Q: What is the target, and how does the starting design sit on it?

A: The target is a bacterial DUF1918 domain-containing protein: MFAQVGDRIVVDGIHHEGDRRAGVITAVRHADGAPPYEVRWLDDGRKSLIFPGDEAEIEHSSPTGSKV

The starting binder is an antibody Fv, numbered sequentially along each chain: VH: QVQLVQSGAEVKKPGSSVKVSCKASGGTLINYLVGWVRQAPGQGLEWVGSVIPLVDLINYARKFQGRVTITADKSSNIAYMELTSLRFEDTAVYYCARKEILFGGGILDQYPGGLDVWGQGTTVTVSS VL: QSALTQPPSASGSPGQSVTISCTGTYNDVGYDRYFSWYQQHAGKVPKLMIFEDSKRPSGVPDRFSGSKSGNTASLTVSGLQAEDEADYYCSSYASSLDSWVFGGGTKLTVL

Every structure and effect here is a prediction, with no binding measurements behind it. Heavy CDR-H3 runs along a target strand, with heavy Leu108 and Gln110 making backbone hydrogen bonds to target Phe51 and Leu49. Light Asp32 forms salt bridges with target Arg40 and Lys47, and light Asp53 with target Arg46.

Q: What do heavy Gly105Thr, Gly106Pro and Ile107Leu do?

A: Predicted affinity falls. In the working design, these CDR-H3 glycines skim the target while heavy Ile107 nestles against target Val11, Ile14, Ile50 and Pro52. The candidate has no reliable pose, perhaps because replacing glycines restricts the loop.

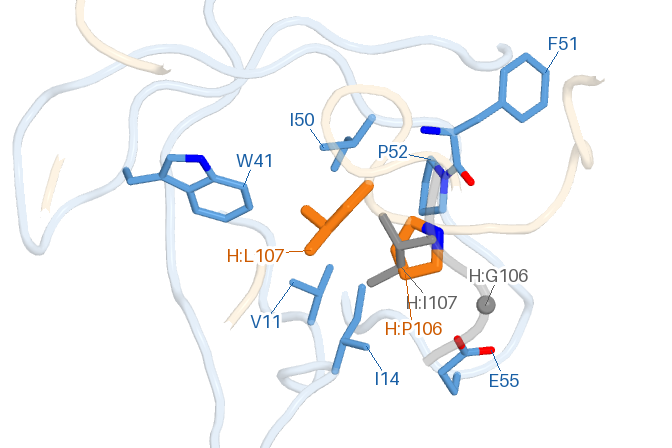
Heavy Ile107Leu and Gly106Pro near target Ile14, Ile50 and Phe51, with old side chains gray, new ones orange and target residues blue. The close-ups each come from a single predicted structure, whose polar contacts are dashed; some don't hold up in repeat predictions, and the text doesn't count them.

Q: And heavy Ile107Lys, Asp109Asn and Gln110Leu?

A: This is a poorer predicted binder. Heavy Asp109 originally hydrogen-bonds to target Ser48, beside the backbone pairing of heavy Gln110. The new placement is uncertain, but lysine may be ill suited to the nonpolar patch around heavy 107.

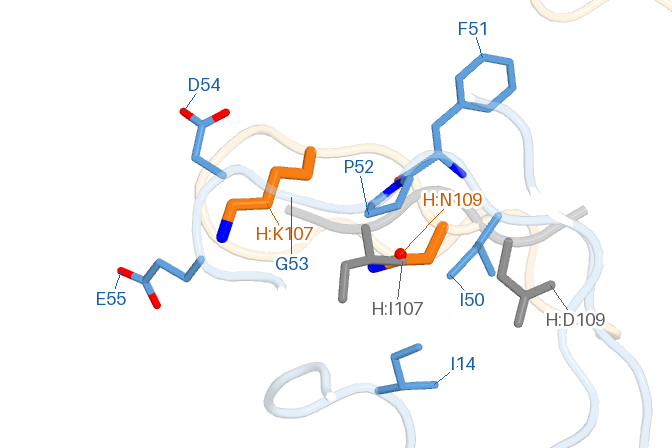
Heavy Ile107Lys and Asp109Asn near target Ile14 and Ile50, overlaid on the earlier pose.

Q: How about heavy Val55Tyr, Gly104Val and Asp109Tyr?

A: The candidate is expected to be a weaker binder. Heavy Val55, in CDR-H2, rests against target Phe51, and heavy Gly104 grazes target Ile14. All three replacements add bulk, so crowding is plausible, though no dependable pose shows it.

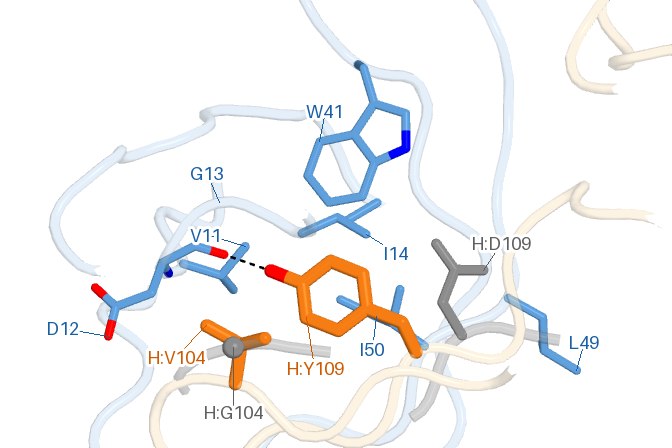
Heavy Asp109Tyr and Gly104Val near target Ile14, Trp41 and Ile50.

Q: What follows from heavy Val55Pro and Gly106Tyr with light Tyr31Leu?

A: Predicted affinity falls. Heavy Val55 and Gly106 both border target Phe51, while light Tyr31 brushes target Arg46. Proline and tyrosine could reshape the heavy loops, but the docking is too uncertain to tell.

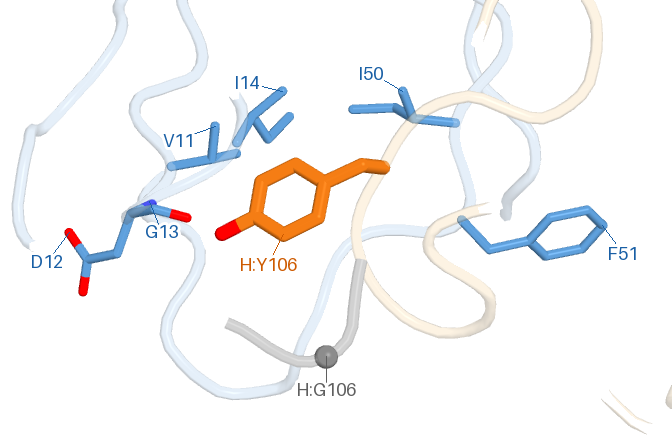
Heavy Gly106Tyr near target Ile14 and Phe51, overlaid on the earlier pose.

Q: And heavy Gly104Ile and Tyr111Arg with light Tyr34Ser?

A: Predicted affinity is about unchanged. The binder adopts a different pose. Heavy Tyr111, which lay against target Ser48 and Leu49, gives way to an arginine near the like-charged target Arg46, and neither other new residue holds a contact. These contacts do not explain the even result.

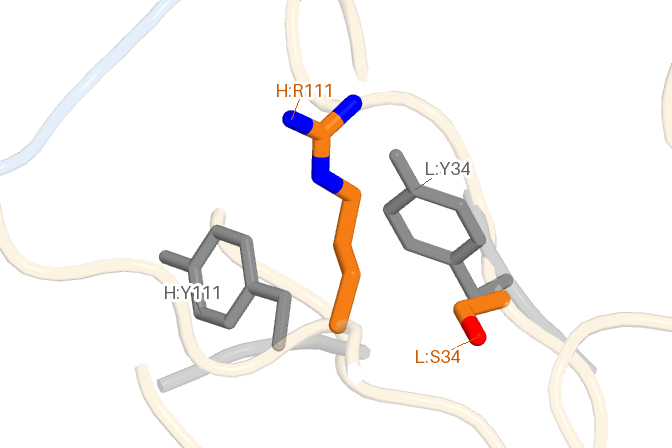
Heavy Tyr111Arg and light Tyr34Ser, with the old binder overlaid on the new pose.

Q: What about heavy Gly105Pro and Asp109Glu with light Asp98Asn?

A: They make a poorer predicted binder. Heavy Asp109 is the firmest contact of the three, at target Ser48; light Asp98 only grazes target Arg29. No trustworthy pose emerges, and proline stiffening CDR-H3 is just one possible cause.

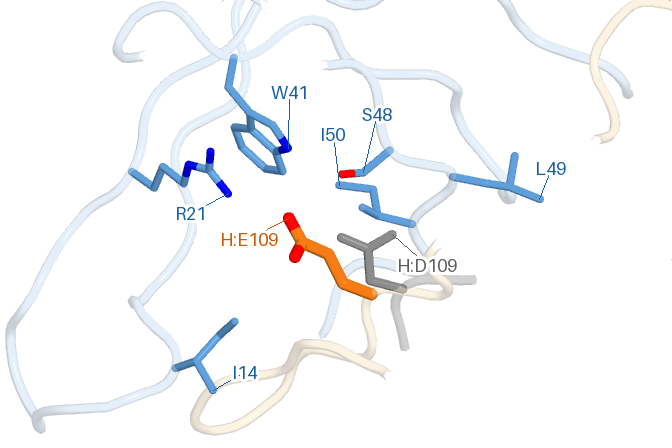
Heavy Asp109Glu near target Ser48 and Ile50.

Q: How do heavy Pro112Tyr, light Asp53Arg and light Asp98Trp fare?

A: Predicted affinity rises sharply, and this candidate becomes the working design. Light Trp98, in CDR-L3, spreads across target Ala27, Val28, Arg29 and Leu49, a surface the aspartate hardly reached. Light Arg53 gives up the salt bridge to target Arg46, which heavy Tyr112 brushes.

The pose also shifts. Heavy Gly106 takes over backbone pairing with target Phe51, heavy Leu108 pairs with target Leu49, heavy Phe103 meets target Phe51, and the heavy Ile58 backbone bonds to target Arg29. The broad tryptophan ring is a likely contributor, though no edit is isolated.

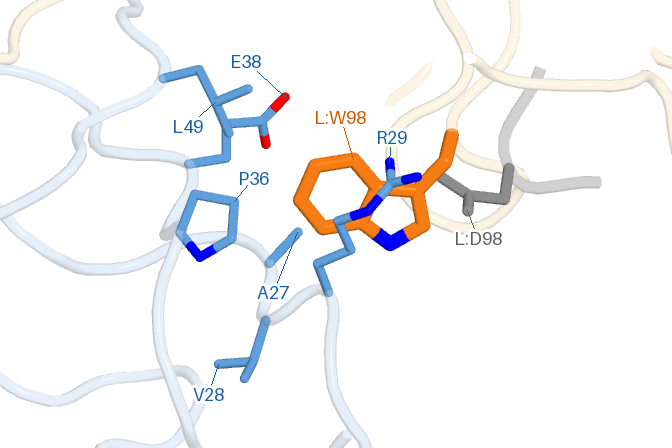
Light Asp98Trp near target Ala27, Val28, Arg29 and Leu49, with the old binder overlaid on the new pose.

Q: What comes of heavy Ile107Asn with light Arg33Asn and Tyr34Phe?

A: The candidate is expected to bind about as well as the working design. Heavy Asn107 loses contact with target Ile14 and Trp41, keeps Ile50 and hydrogen-bonds to Ser48. In CDR-L1, the light edits remove hydrogen bonds to the backbone of target Asp44 and Lys47, but also a like-charge encounter with Arg46. Gains and losses may cancel.

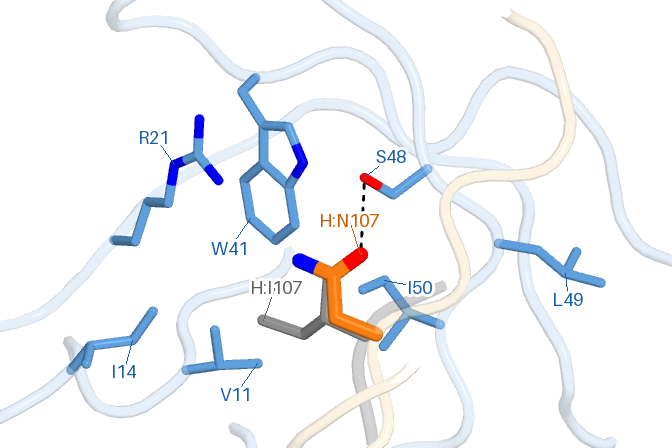
Heavy Ile107Asn near target Trp41, Ser48 and Ile50.

Q: And light Tyr31His, Tyr93Glu and Trp98Asn?

A: This is a poorer predicted binder. None of the new residues keeps a steady contact, so the tryptophan's patch is vacated and light 31 leaves target Arg40. The pose shifts, adding polar contacts such as a salt bridge from heavy Asp109 to target Arg46, which apparently cannot replace the lost packing.

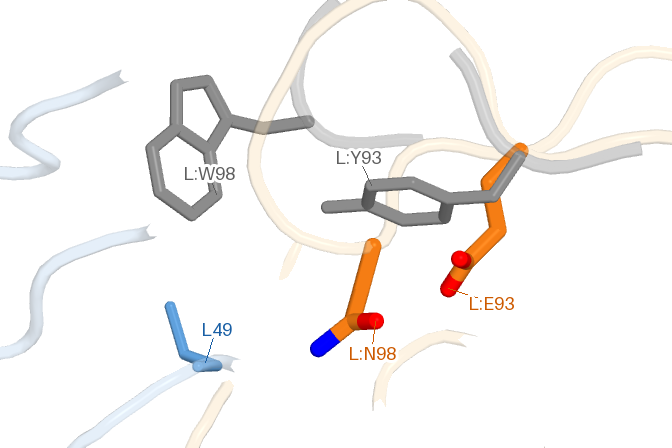
Light Trp98Asn and Tyr93Glu with target Leu49, the old binder overlaid on the new pose.

Q: What happens with heavy Leu108Val and light Tyr34Asp and Trp98Leu?

A: Predicted affinity falls steeply. Heavy Leu108 and light Trp98 both cover target Leu49 in the working design, and light Tyr34 lies against target Lys47. The candidate cannot be placed reliably; its smaller side chains may leave too much surface uncovered.

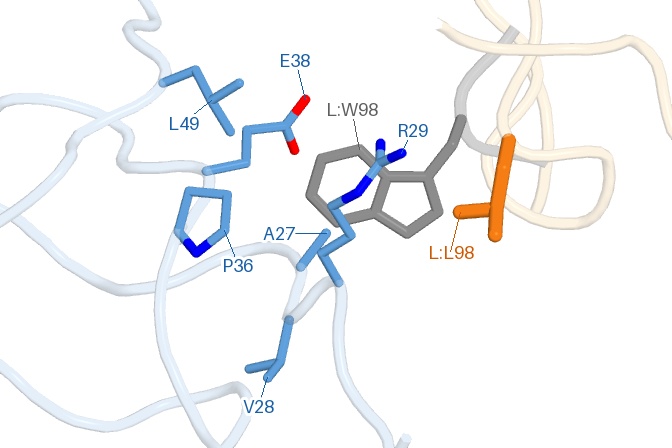
Light Trp98Leu near target Val28, Arg29 and Leu49, overlaid on the earlier pose.

Q: And heavy Ile107Leu, Asp109Ser and Tyr112Thr?

A: A much weaker binder is expected. Heavy Ile107 sits among target Ile14, Trp41 and Ile50, while the other two make only glancing contact near target Arg46. With no settled pose, the cause remains open.

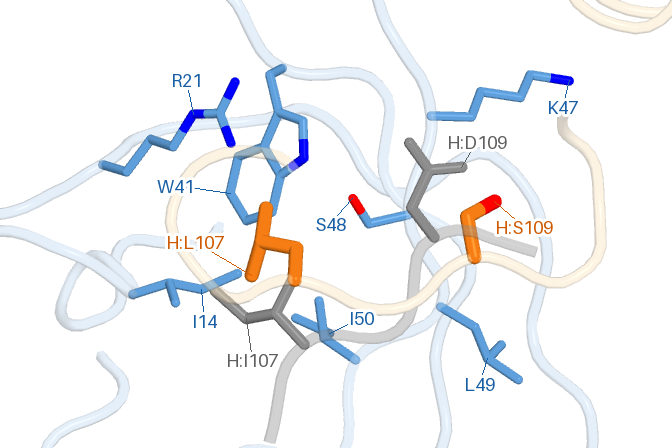
Heavy Ile107Leu and Asp109Ser near target Trp41, Ser48 and Ile50, overlaid on the earlier pose.

Q: How about heavy Asp109Leu with light Tyr31Asp and Ser95Arg?

A: The result is a far poorer predicted binder. Light Ser95 hydrogen-bonds to target Glu38 and Lys47, and light Tyr31 leans on target Arg40. The new docking is unresolved, but a long, positive arginine may fit badly beside that lysine.

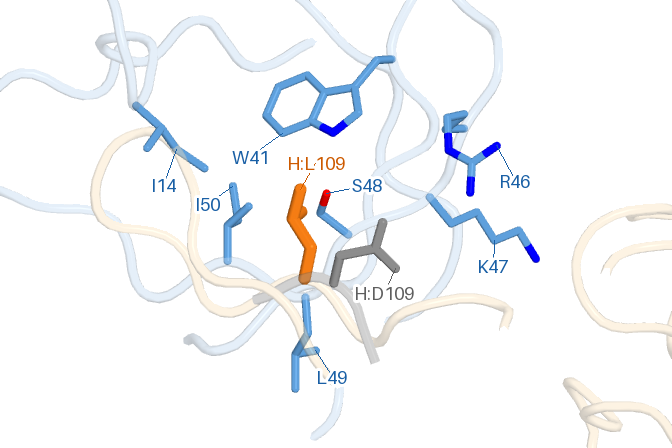
Heavy Asp109Leu near target Arg46, Lys47 and Ser48, overlaid on the earlier pose.

Q: What do heavy Leu102Arg and Asp109Glu with light Lys55Arg do?

A: Predicted affinity rises, and the working design takes on all three edits. Heavy 102 and light 55 have no steady target contact before or after, and heavy Glu109 merely brushes target Ser48, so their contacts do not explain the gain. Heavy Asp109Glu also appears in an earlier, poorer predicted binder, so context may matter.

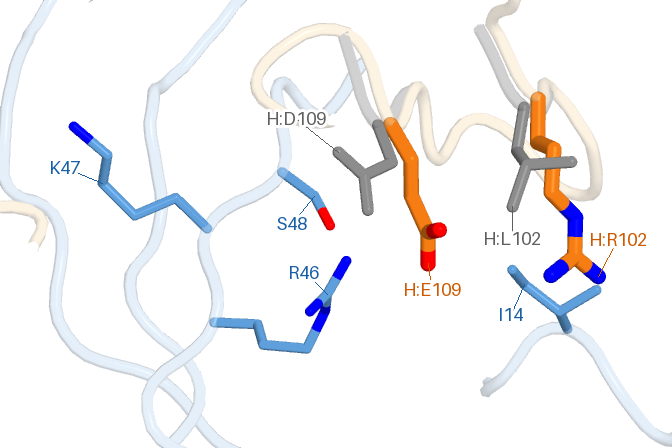
Heavy Asp109Glu and Leu102Arg with target Arg46, Lys47 and Ser48.

Q: And heavy Gln110Ile and Tyr112Pro with light Ser96Ile?

A: The candidate is expected to be a much weaker binder. In the working design, heavy Tyr112 now lies against target Arg46 and hydrogen-bonds to the Lys47 backbone; proline does neither. Heavy Ile110 gains packing against target Leu49, but heavy Leu57 and Tyr111 lose theirs, and light 96 stays clear of the target. The lost aromatic contacts probably contribute.

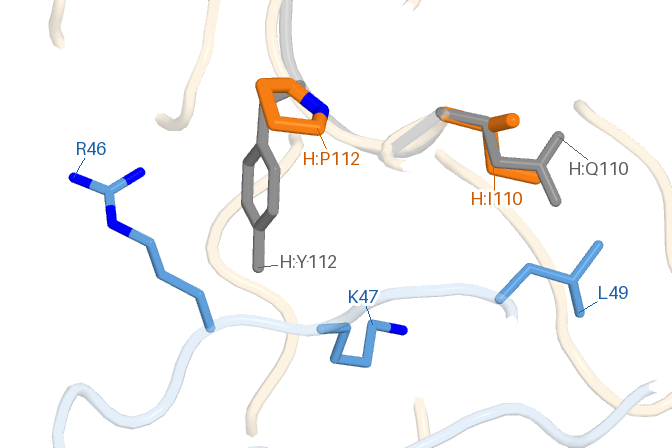
Heavy Tyr112Pro and Gln110Ile near target Arg46, Lys47 and Leu49.

Q: What about heavy Ile58Thr and Glu109Trp with light Ser95Ala?

A: Predicted affinity falls a long way. Alanine lacks the hydroxyl that light Ser95 offers target Glu38 and Lys47, and tryptophan adds bulk near target Ser48. Heavy Ile58 bonds to target Arg29 through its backbone, which threonine could in principle preserve. No credible pose separates these effects.

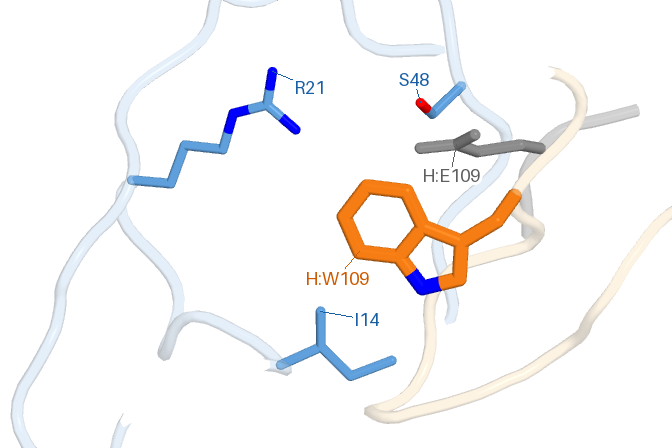
Heavy Glu109Trp near target Ile14, Arg21 and Ser48.

Q: And heavy Gly104Ser and Ile107Val with light Tyr34Met?

A: This is a much poorer predicted binder. Heavy Ile107 reaches target Gly13, Trp41 and Ile50, whereas valine keeps only Ile50. The other edits lose faint contacts with target Ile14 and Arg46. Valine may shed packing without the compensating hydrogen bond that asparagine makes.

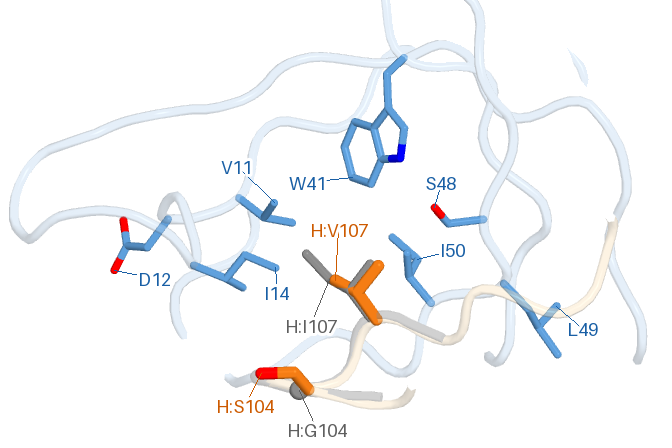
Heavy Ile107Val and Gly104Ser near target Ile14, Trp41 and Ile50.

Q: Which design comes out best overall?

A: The one carrying heavy Leu102Arg, Asp109Glu and Pro112Tyr with light Asp53Arg, Lys55Arg and Asp98Trp. It is a far better predicted binder than the start, with a confidently modelled interface: VH: QVQLVQSGAEVKKPGSSVKVSCKASGGTLINYLVGWVRQAPGQGLEWVGSVIPLVDLINYARKFQGRVTITADKSSNIAYMELTSLRFEDTAVYYCARKEIRFGGGILEQYYGGLDVWGQGTTVTVSS VL: QSALTQPPSASGSPGQSVTISCTGTYNDVGYDRYFSWYQQHAGKVPKLMIFERSRRPSGVPDRFSGSKSGNTASLTVSGLQAEDEADYYCSSYASSLWSWVFGGGTKLTVL

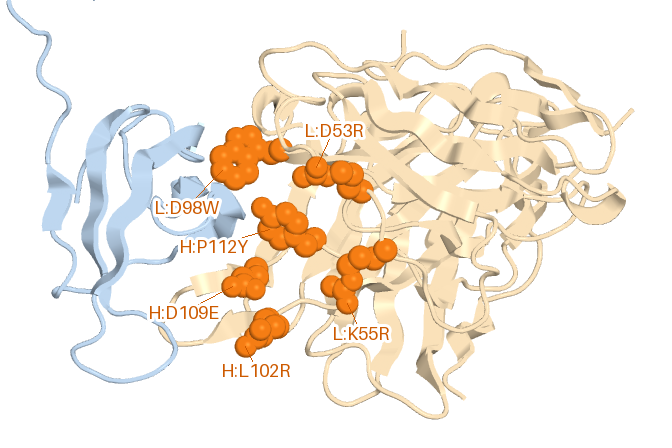
The final complex, with the target pale blue, the binder pale orange and side chains differing from the start as orange spheres.

Q: What does this target want from a binder?

A: The predictions favor a CDR-H3 that pairs with the target backbone, heavy Gly106 with Phe51 and heavy Leu108 with Leu49. Nonpolar side chains flank that pairing: heavy Phe103 and Leu108 at target Phe51, and heavy Ile107 at target Trp41 and Ile50, though asparagine is tolerated there in one combination. Aromatics suit light 98, over target Ala27 to Arg29 and Leu49, and heavy 111 and 112, along target Arg46 to Leu49.

The favored polar contacts are light Ser95 and heavy Tyr111 with target Glu38, light Ser95 and Asp32 with target Lys47, and heavy Ile58 and Asn59 with target Arg29.

Since the edits come in groups, the cautions are tentative. The predictions argue against shrinking light Trp98 or heavy Tyr112, replacing light Ser95 or the glycines at heavy 105 and 106, and putting bulky hydrophobic residues at heavy 109.